# Nanobody designs against a thioesterase domain-containing protein

The target was a thioesterase domain-containing protein: MAERESRPLAWLGIETVKAGRGEVALEMEGRPDFADGDRIHRGFLAVLAQSALEGAIAADAVPGQAASGFDLQCNFTGVARAGERLRAVARVVHSGRRTALAECTITGPQGRLIGTATATFQPAEADG

Starting nanobody, numbered sequentially along its chain: EVQLQASGGGLVQAGGSLRLSCAASRSDSVPIKAGWYRQAPGKQRELVASITLLGSTKYPDSVKGRFAISRDNAENTVYLQMNSLKPEDTAVYYCNTEDAYFREFWGQGTQVTVSS

Predicted starting complex, target first:
Amino acid sequence: MAERESRPLAWLGIETVKAGRGEVALEMEGRPDFADGDRIHRGFLAVLAQSALEGAIAADAVPGQAASGFDLQCNFTGVARAGERLRAVARVVHSGRRTALAECTITGPQGRLIGTATATFQPAEADG
Amino acid sequence: EVQLQASGGGLVQAGGSLRLSCAASRSDSVPIKAGWYRQAPGKQRELVASITLLGSTKYPDSVKGRFAISRDNAENTVYLQMNSLKPEDTAVYYCNTEDAYFREFWGQGTQVTVSS
Repeated sequence: MAERESRPLAWLGIETVKAGRGEVALEMEGRPDFADGDRIHRGFLAVLAQSALEGAIAADAVPGQAASGFDLQCNFTGVARAGERLRAVARVVHSGRRTALAECTITGPQGRLIGTATATFQPAEADG
Repeated sequence: EVQLQASGGGLVQAGGSLRLSCAASRSDSVPIKAGWYRQAPGKQRELVASITLLGSTKYPDSVKGRFAISRDNAENTVYLQMNSLKPEDTAVYYCNTEDAYFREFWGQGTQVTVSS
């Protein structure tokens, strides 16, 4: 079983468009098969946001081990529609010894706000 | 294109306060990050305050506790409250914003002069 690639990212067509110190931008096309009618199901927006949040934590120079998230809070104030390219930008906003906090903004075309998300992480385990 | 208008500068005595405003002339999208920078003559431009869409702020030690950044997303305006001003705060203050594509937009500066 090849389980090293991010299978949810590949399956959903999520692409990394920028990655660097505690910051990641991902994009995903709002495919019609993600939609309930014209509107993208919010669960797919949550996966996009979580992927960006995890990416930002990983890019914060943590040696070789993904941090384990223990929450995800999303607020959806706009609508993502089928056919739109969706962008998630995530940043680490606090990085402590026991916890890290990241924020994510989800936008549609022209930077239109769709939602925001936050997540808290802690080191899952040391490299061993 | 987003155009930013910074205002609120002026001359103030040491210990005084000023409030700077940065209004966007276009509001097709909400910036994901906004900030204030300053540049004194002969010095490099430096960050004074930044704020994300979700309200997370950052300040250098030189202004921490004296300056407060805030934003009003409904008015598409960013503010910098500057208290306990010192002559060392004398500079041209610039606002900027960053969108989801990491494009930066800068306002023209507003002069702040703090006399002793």

All structures and changes in binding were computed, not measured.

## 1. A100->E/Y101->R

The A100->E/Y101->R mutant looked, in the prediction, like a large step backward from the starting nanobody, which served as the template. In CDR3, the A100 backbone had hydrogen-bonded to target R87 while Y101 rested against that same arginine. The mutant could not be placed reliably. Its new arginine may have repelled target R87, although either replacement could have been responsible.

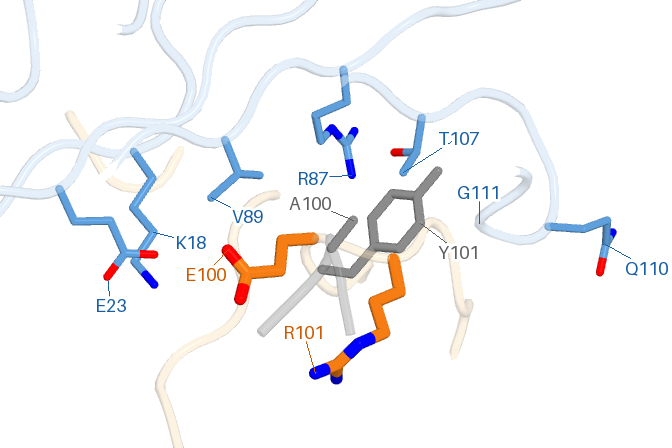
A100->E/Y101->R near target R87, V89 and T107, with old side chains in gray, new ones in orange and target residues in blue. Here and below, any dashes link polar atoms that lie close in one sampled model; the text follows the consensus of the predictions, so the two can differ.

## 2. L54->F

The L54->F replacement severely compromised predicted affinity. In the template, L54 of CDR2 lay against target strand residues E103 and T116, but with phenylalanine no dependable binding mode emerged. A rigid ring was probably too bulky for this spot.

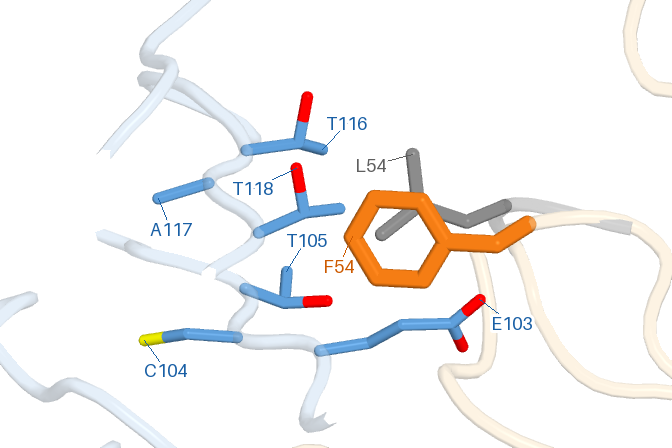
L54->F beside target E103, T105, T116 and T118.

## 3. E98->D/F102->P

With E98->D/F102->P, modeled binding appeared greatly diminished. In CDR3, E98 had formed a salt bridge with target R91, and F102 had covered target K18, E23, A25 and V89. The variant's placement was uncertain. Aspartate has a shorter reach, and proline removes the aromatic ring while constraining the backbone, so both could have hurt.

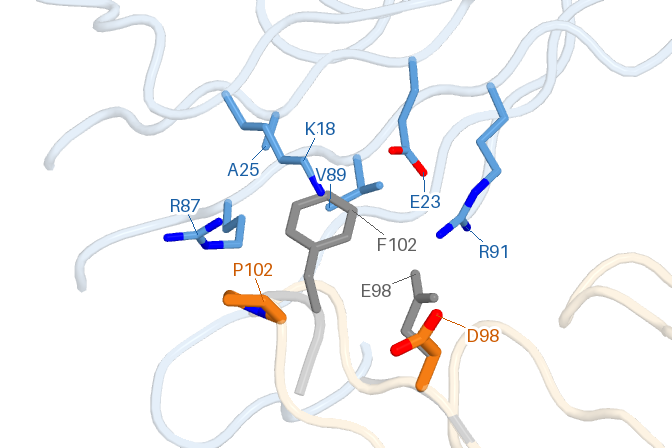
E98->D/F102->P laid onto the template's pose, near target K18, E23, A25, V89 and R91.

## 4. L54->W

Modeling suggested that L54->W loosened binding sharply compared with the template. Leucine's fit against target E103 and T116 gave way to no convincing arrangement. As with phenylalanine, the likely problem was too little room for an aromatic side chain.

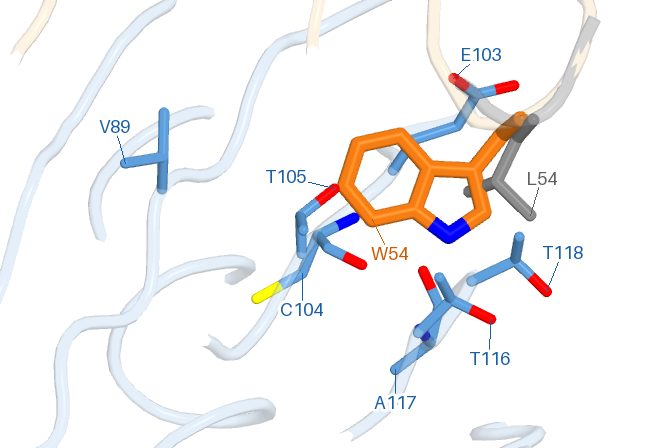
L54->W superimposed on the template's pose, near target E103, T105, T116 and T118.

## 5. I32->M/L54->F

The I32->M/L54->F mutant looked like a major setback for predicted binding. I32 of CDR1 had sat on target V89 and T105, and L54 on target E103 and T116, but the new contacts could not be established. Because L54->F was already very damaging alone, this design said little about methionine at position 32.

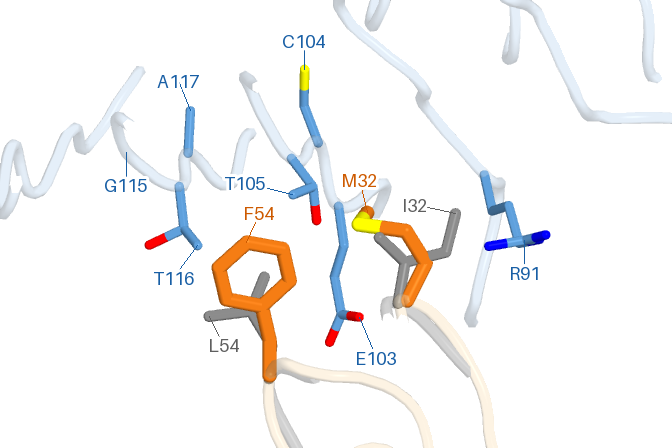
I32->M/L54->F laid onto the template's pose, near target R91, E103, T105 and T116.

## 6. S29->Y/A100->V

The S29->Y/A100->V replacements compromised computed affinity. S29 of CDR1 had only grazed target loop residues Q110 and G111, while A100 had bonded to target R87 through its backbone. Both side chains grew and may have crowded the interface, but the complex was too uncertain to show this.

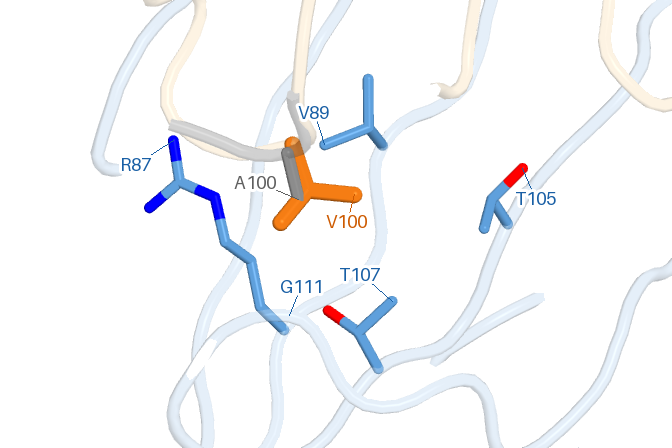
A100->V near target R87, V89 and T107.

## 7. L54->M/Y101->F

With L54->M/Y101->F, predicted binding appeared enhanced. M54 kept leucine's contacts with target E103 and T116 and also reached T118. F101 stayed against target R87 and gained Q110. Flexible methionine may have followed the strand surface where rings could not, and losing the tyrosine hydroxyl may have let F101 settle by the target loop. Neither replacement was tested alone, and both entered the new template.

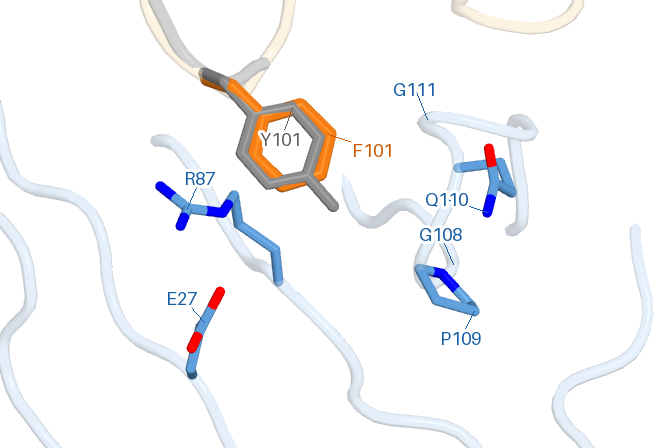
Y101->F near target E27, R87 and Q110.

## 8. E98->M

Modeling suggested that E98->M made binding much looser than in the new template. E98 had paired with target R91 despite lying near the like-charged target E23. Neutral methionine could not form that salt bridge, and the design found no trustworthy orientation. The attraction apparently mattered more than the repulsion.

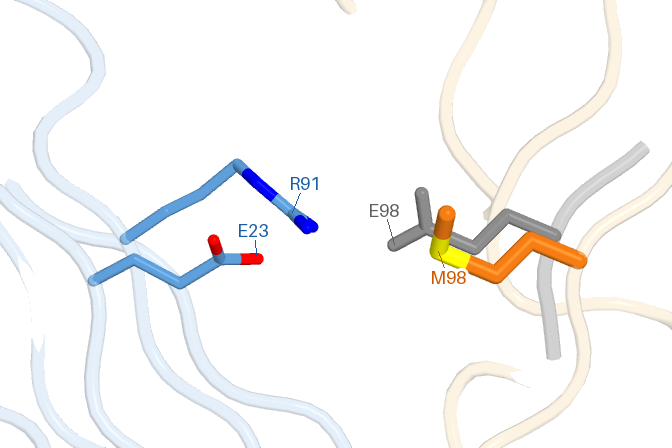
E98->M with target E23 and R91.

## 9. A100->G

The A100->G mutant looked like a long step backward in computed binding. In this template, A100 leaned on target T107 as well as hydrogen-bonding to target R87, whereas the mutant's contacts were unresolved. Glycine lacks the methyl group, which probably cost packing and may have made CDR3 too flexible.

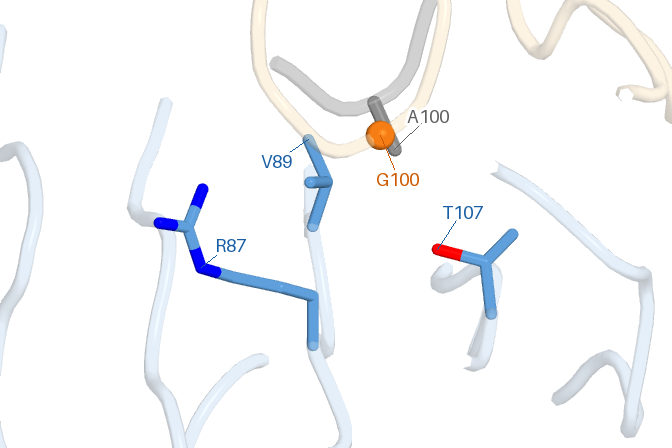
A100->G beside target R87, V89 and T107.

## 10. S29->A

The S29->A replacement boosted predicted affinity and was carried into the template. Alanine, like serine before it, only brushed target Q110 and G111, so the contacts did not explain the gain.

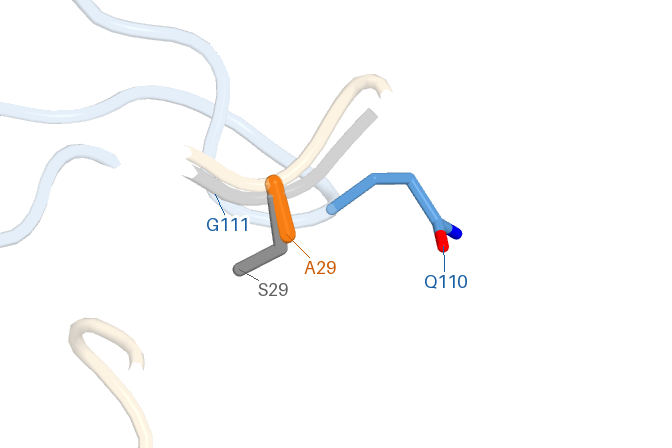
S29->A near target Q110 and G111.

## 11. I32->D

In the presence of I32->D, computed binding appeared drastically reduced. Isoleucine had supplied a nonpolar surface against target V89 and T105, and the aspartate variant had no well-defined position on the target. Burying a charge against those side chains was probably costly.

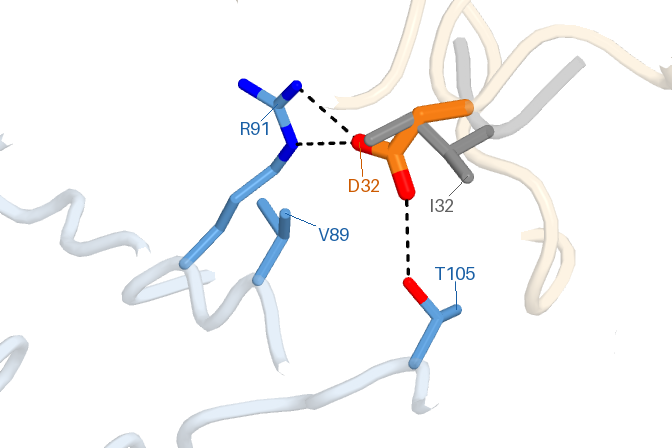
I32->D near target V89, R91 and T105.

## 12. F101->W/F102->Y

The modeled complex suggested that F101->W/F102->Y greatly loosened binding relative to the template. W101 kept target R87 but traded Q110 for P109 and G111. Y102 still lay on target K18, E23 and A25 and gained a hydrogen bond to E23, but lost V89. Binder A100 also came away from target T107. The larger rings may have shifted CDR3, giving up packing that the new bond could not repay.

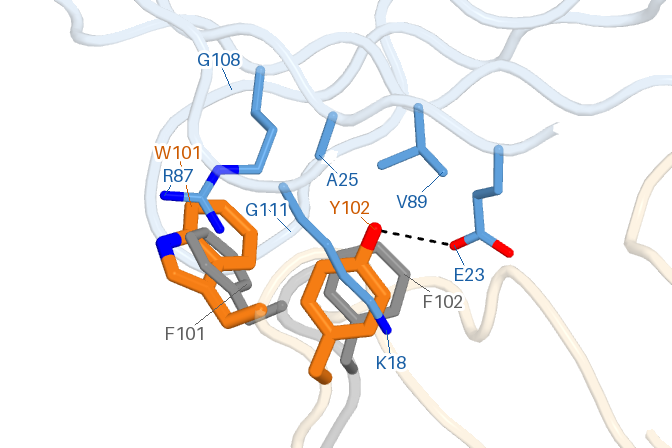
F101->W/F102->Y among target K18, E23, A25, R87, V89 and G111.

## 13. F101->D/F102->R

The F101->D/F102->R mutant looked far weaker than the template in the prediction. F101 had rested on target R87 and Q110, and F102 on the patch around target A25 and V89. With charged side chains there, no credible complex formed. Opposite charges were available on target R87 and E23, but apparently could not make up for the lost rings.

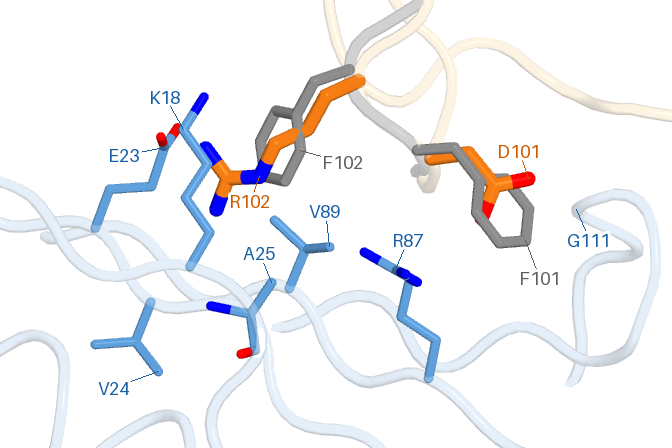
F101->D/F102->R overlaid on the template's pose, near target K18, E23, R87 and V89.

## 14. F101->N

The F101->N replacement badly compromised expected affinity. The ring that had met target R87 and Q110 was gone, and the nanobody's placement became doubtful. Small, polar asparagine probably lacked the broad face needed to lie along those long side chains.

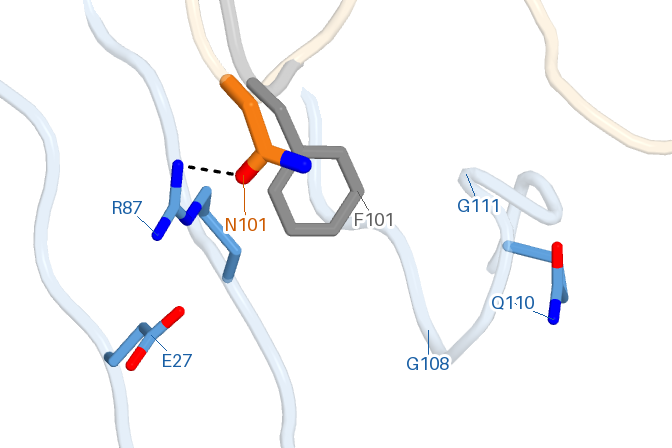
F101->N beside target R87, Q110 and G111.

## 15. V30->L

With V30->L, predicted binding appeared strongly diminished. V30 of CDR1 had made a backbone-to-backbone hydrogen bond with target G111 and nestled against target L113. No reliable contacts could be assigned to leucine. Although equally nonpolar in character, its longer side chain may have pushed the backbones apart.

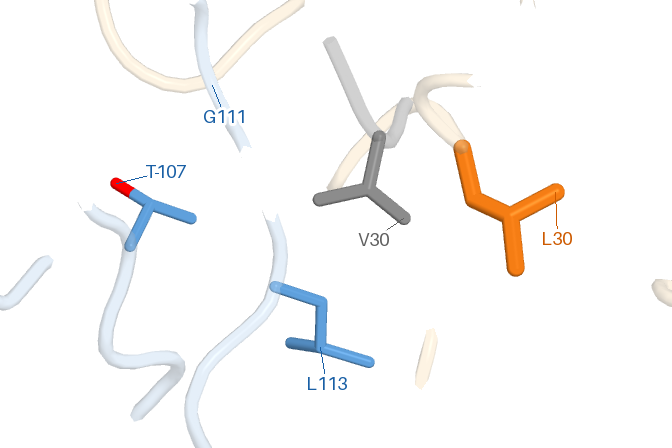
V30->L near target T107, G111 and L113.

## 16. K33->R

The modeled complex suggested that K33->R left binding essentially unchanged, and the template kept lysine. Both residues placed a positive charge from CDR1 close to target R91, so any repulsion presumably persisted.

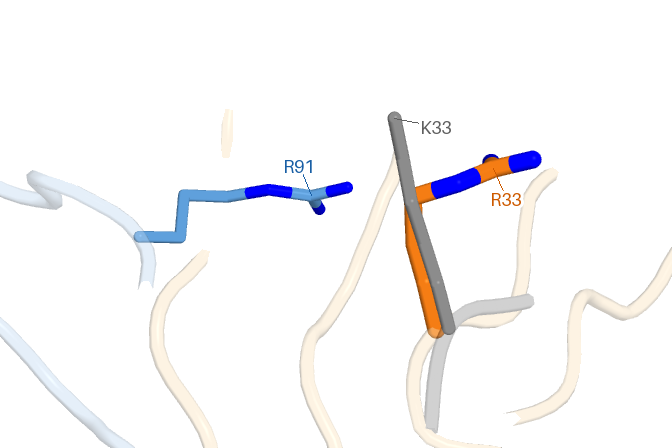
K33->R beside target R91.

## 17. F101->L/F102->D

The F101->L/F102->D mutant looked like a large step backward in modeled binding. L101 touched target Q110 and G111 but no longer R87. D102 formed a salt bridge with target K18 while giving up E23, A25 and V89. The new charge pair seemed a poor exchange for broad aromatic packing.

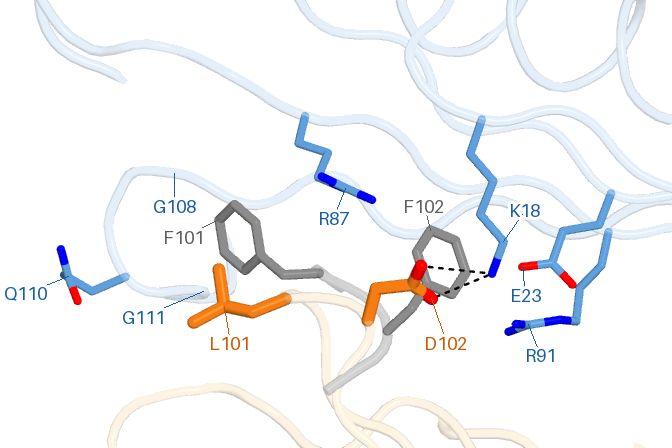
F101->L/F102->D near target K18, E23, R87, Q110 and G111.

## 18. D28->I/K33->L

The D28->I/K33->L replacements boosted predicted affinity, and both were kept. In CDR1, D28 had only skimmed target Q110, G111 and R112, whereas I28 settled against Q110 and R112. L33 made little contact with target R91 but removed the positive charge beside it. Added packing, reduced repulsion or both could have produced the gain.

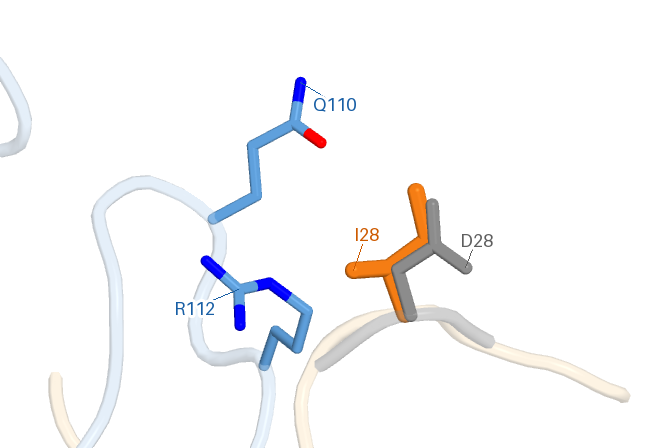
D28->I with target Q110 and R112.

## The best design and what the predictions favored

Design 18 was the best overall: EVQLQASGGGLVQAGGSLRLSCAASRSIAVPILAGWYRQAPGKQRELVASITLMGSTKYPDSVKGRFAISRDNAENTVYLQMNSLKPEDTAVYYCNTEDAFFREFWGQGTQVTVSS

It carried D28->I/S29->A/K33->L/L54->M/Y101->F. It was predicted to bind far better than the starting nanobody, and its interface was modeled with confidence.

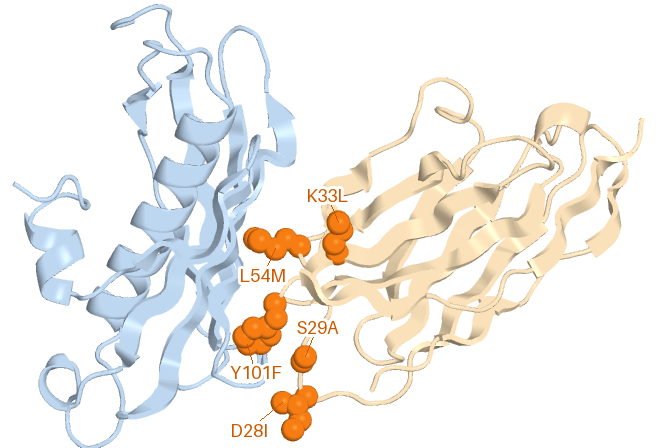
The whole final complex, with the target in pale blue, the binder in pale orange and side chains that differ from the start as orange spheres.

In CDR3, the predictions favored glutamate at 98 for the salt bridge to target R91, and alanine at 100, with its backbone bonded to target R87 and its side chain by T107. They favored phenylalanine at 101, against target R87 and Q110, and again at 102, across target K18, E23, A25 and V89.

In CDR1, they favored aliphatic side chains: I28 on target Q110 and R112, V30 at target G111 and L113, and I32 on target V89 and T105. A29 and the uncharged L33 sat at the margin, although L33 was only tested together with I28. In CDR2, the best design laid flexible M54 along target E103 and T116 to T118. Binder T52 and S56 hydrogen-bonded to target E103, S56 also touched target V93, and L53 met target L113, but these positions were never varied.

The predictions argued against aromatic rings at 54, leucine at 30, aspartate at 32, glycine at 100, loss of the charge at 98, and giving up the rings at 101 and 102. Designs that gained a hydrogen bond or salt bridge while losing existing packing were predicted to bind much less well.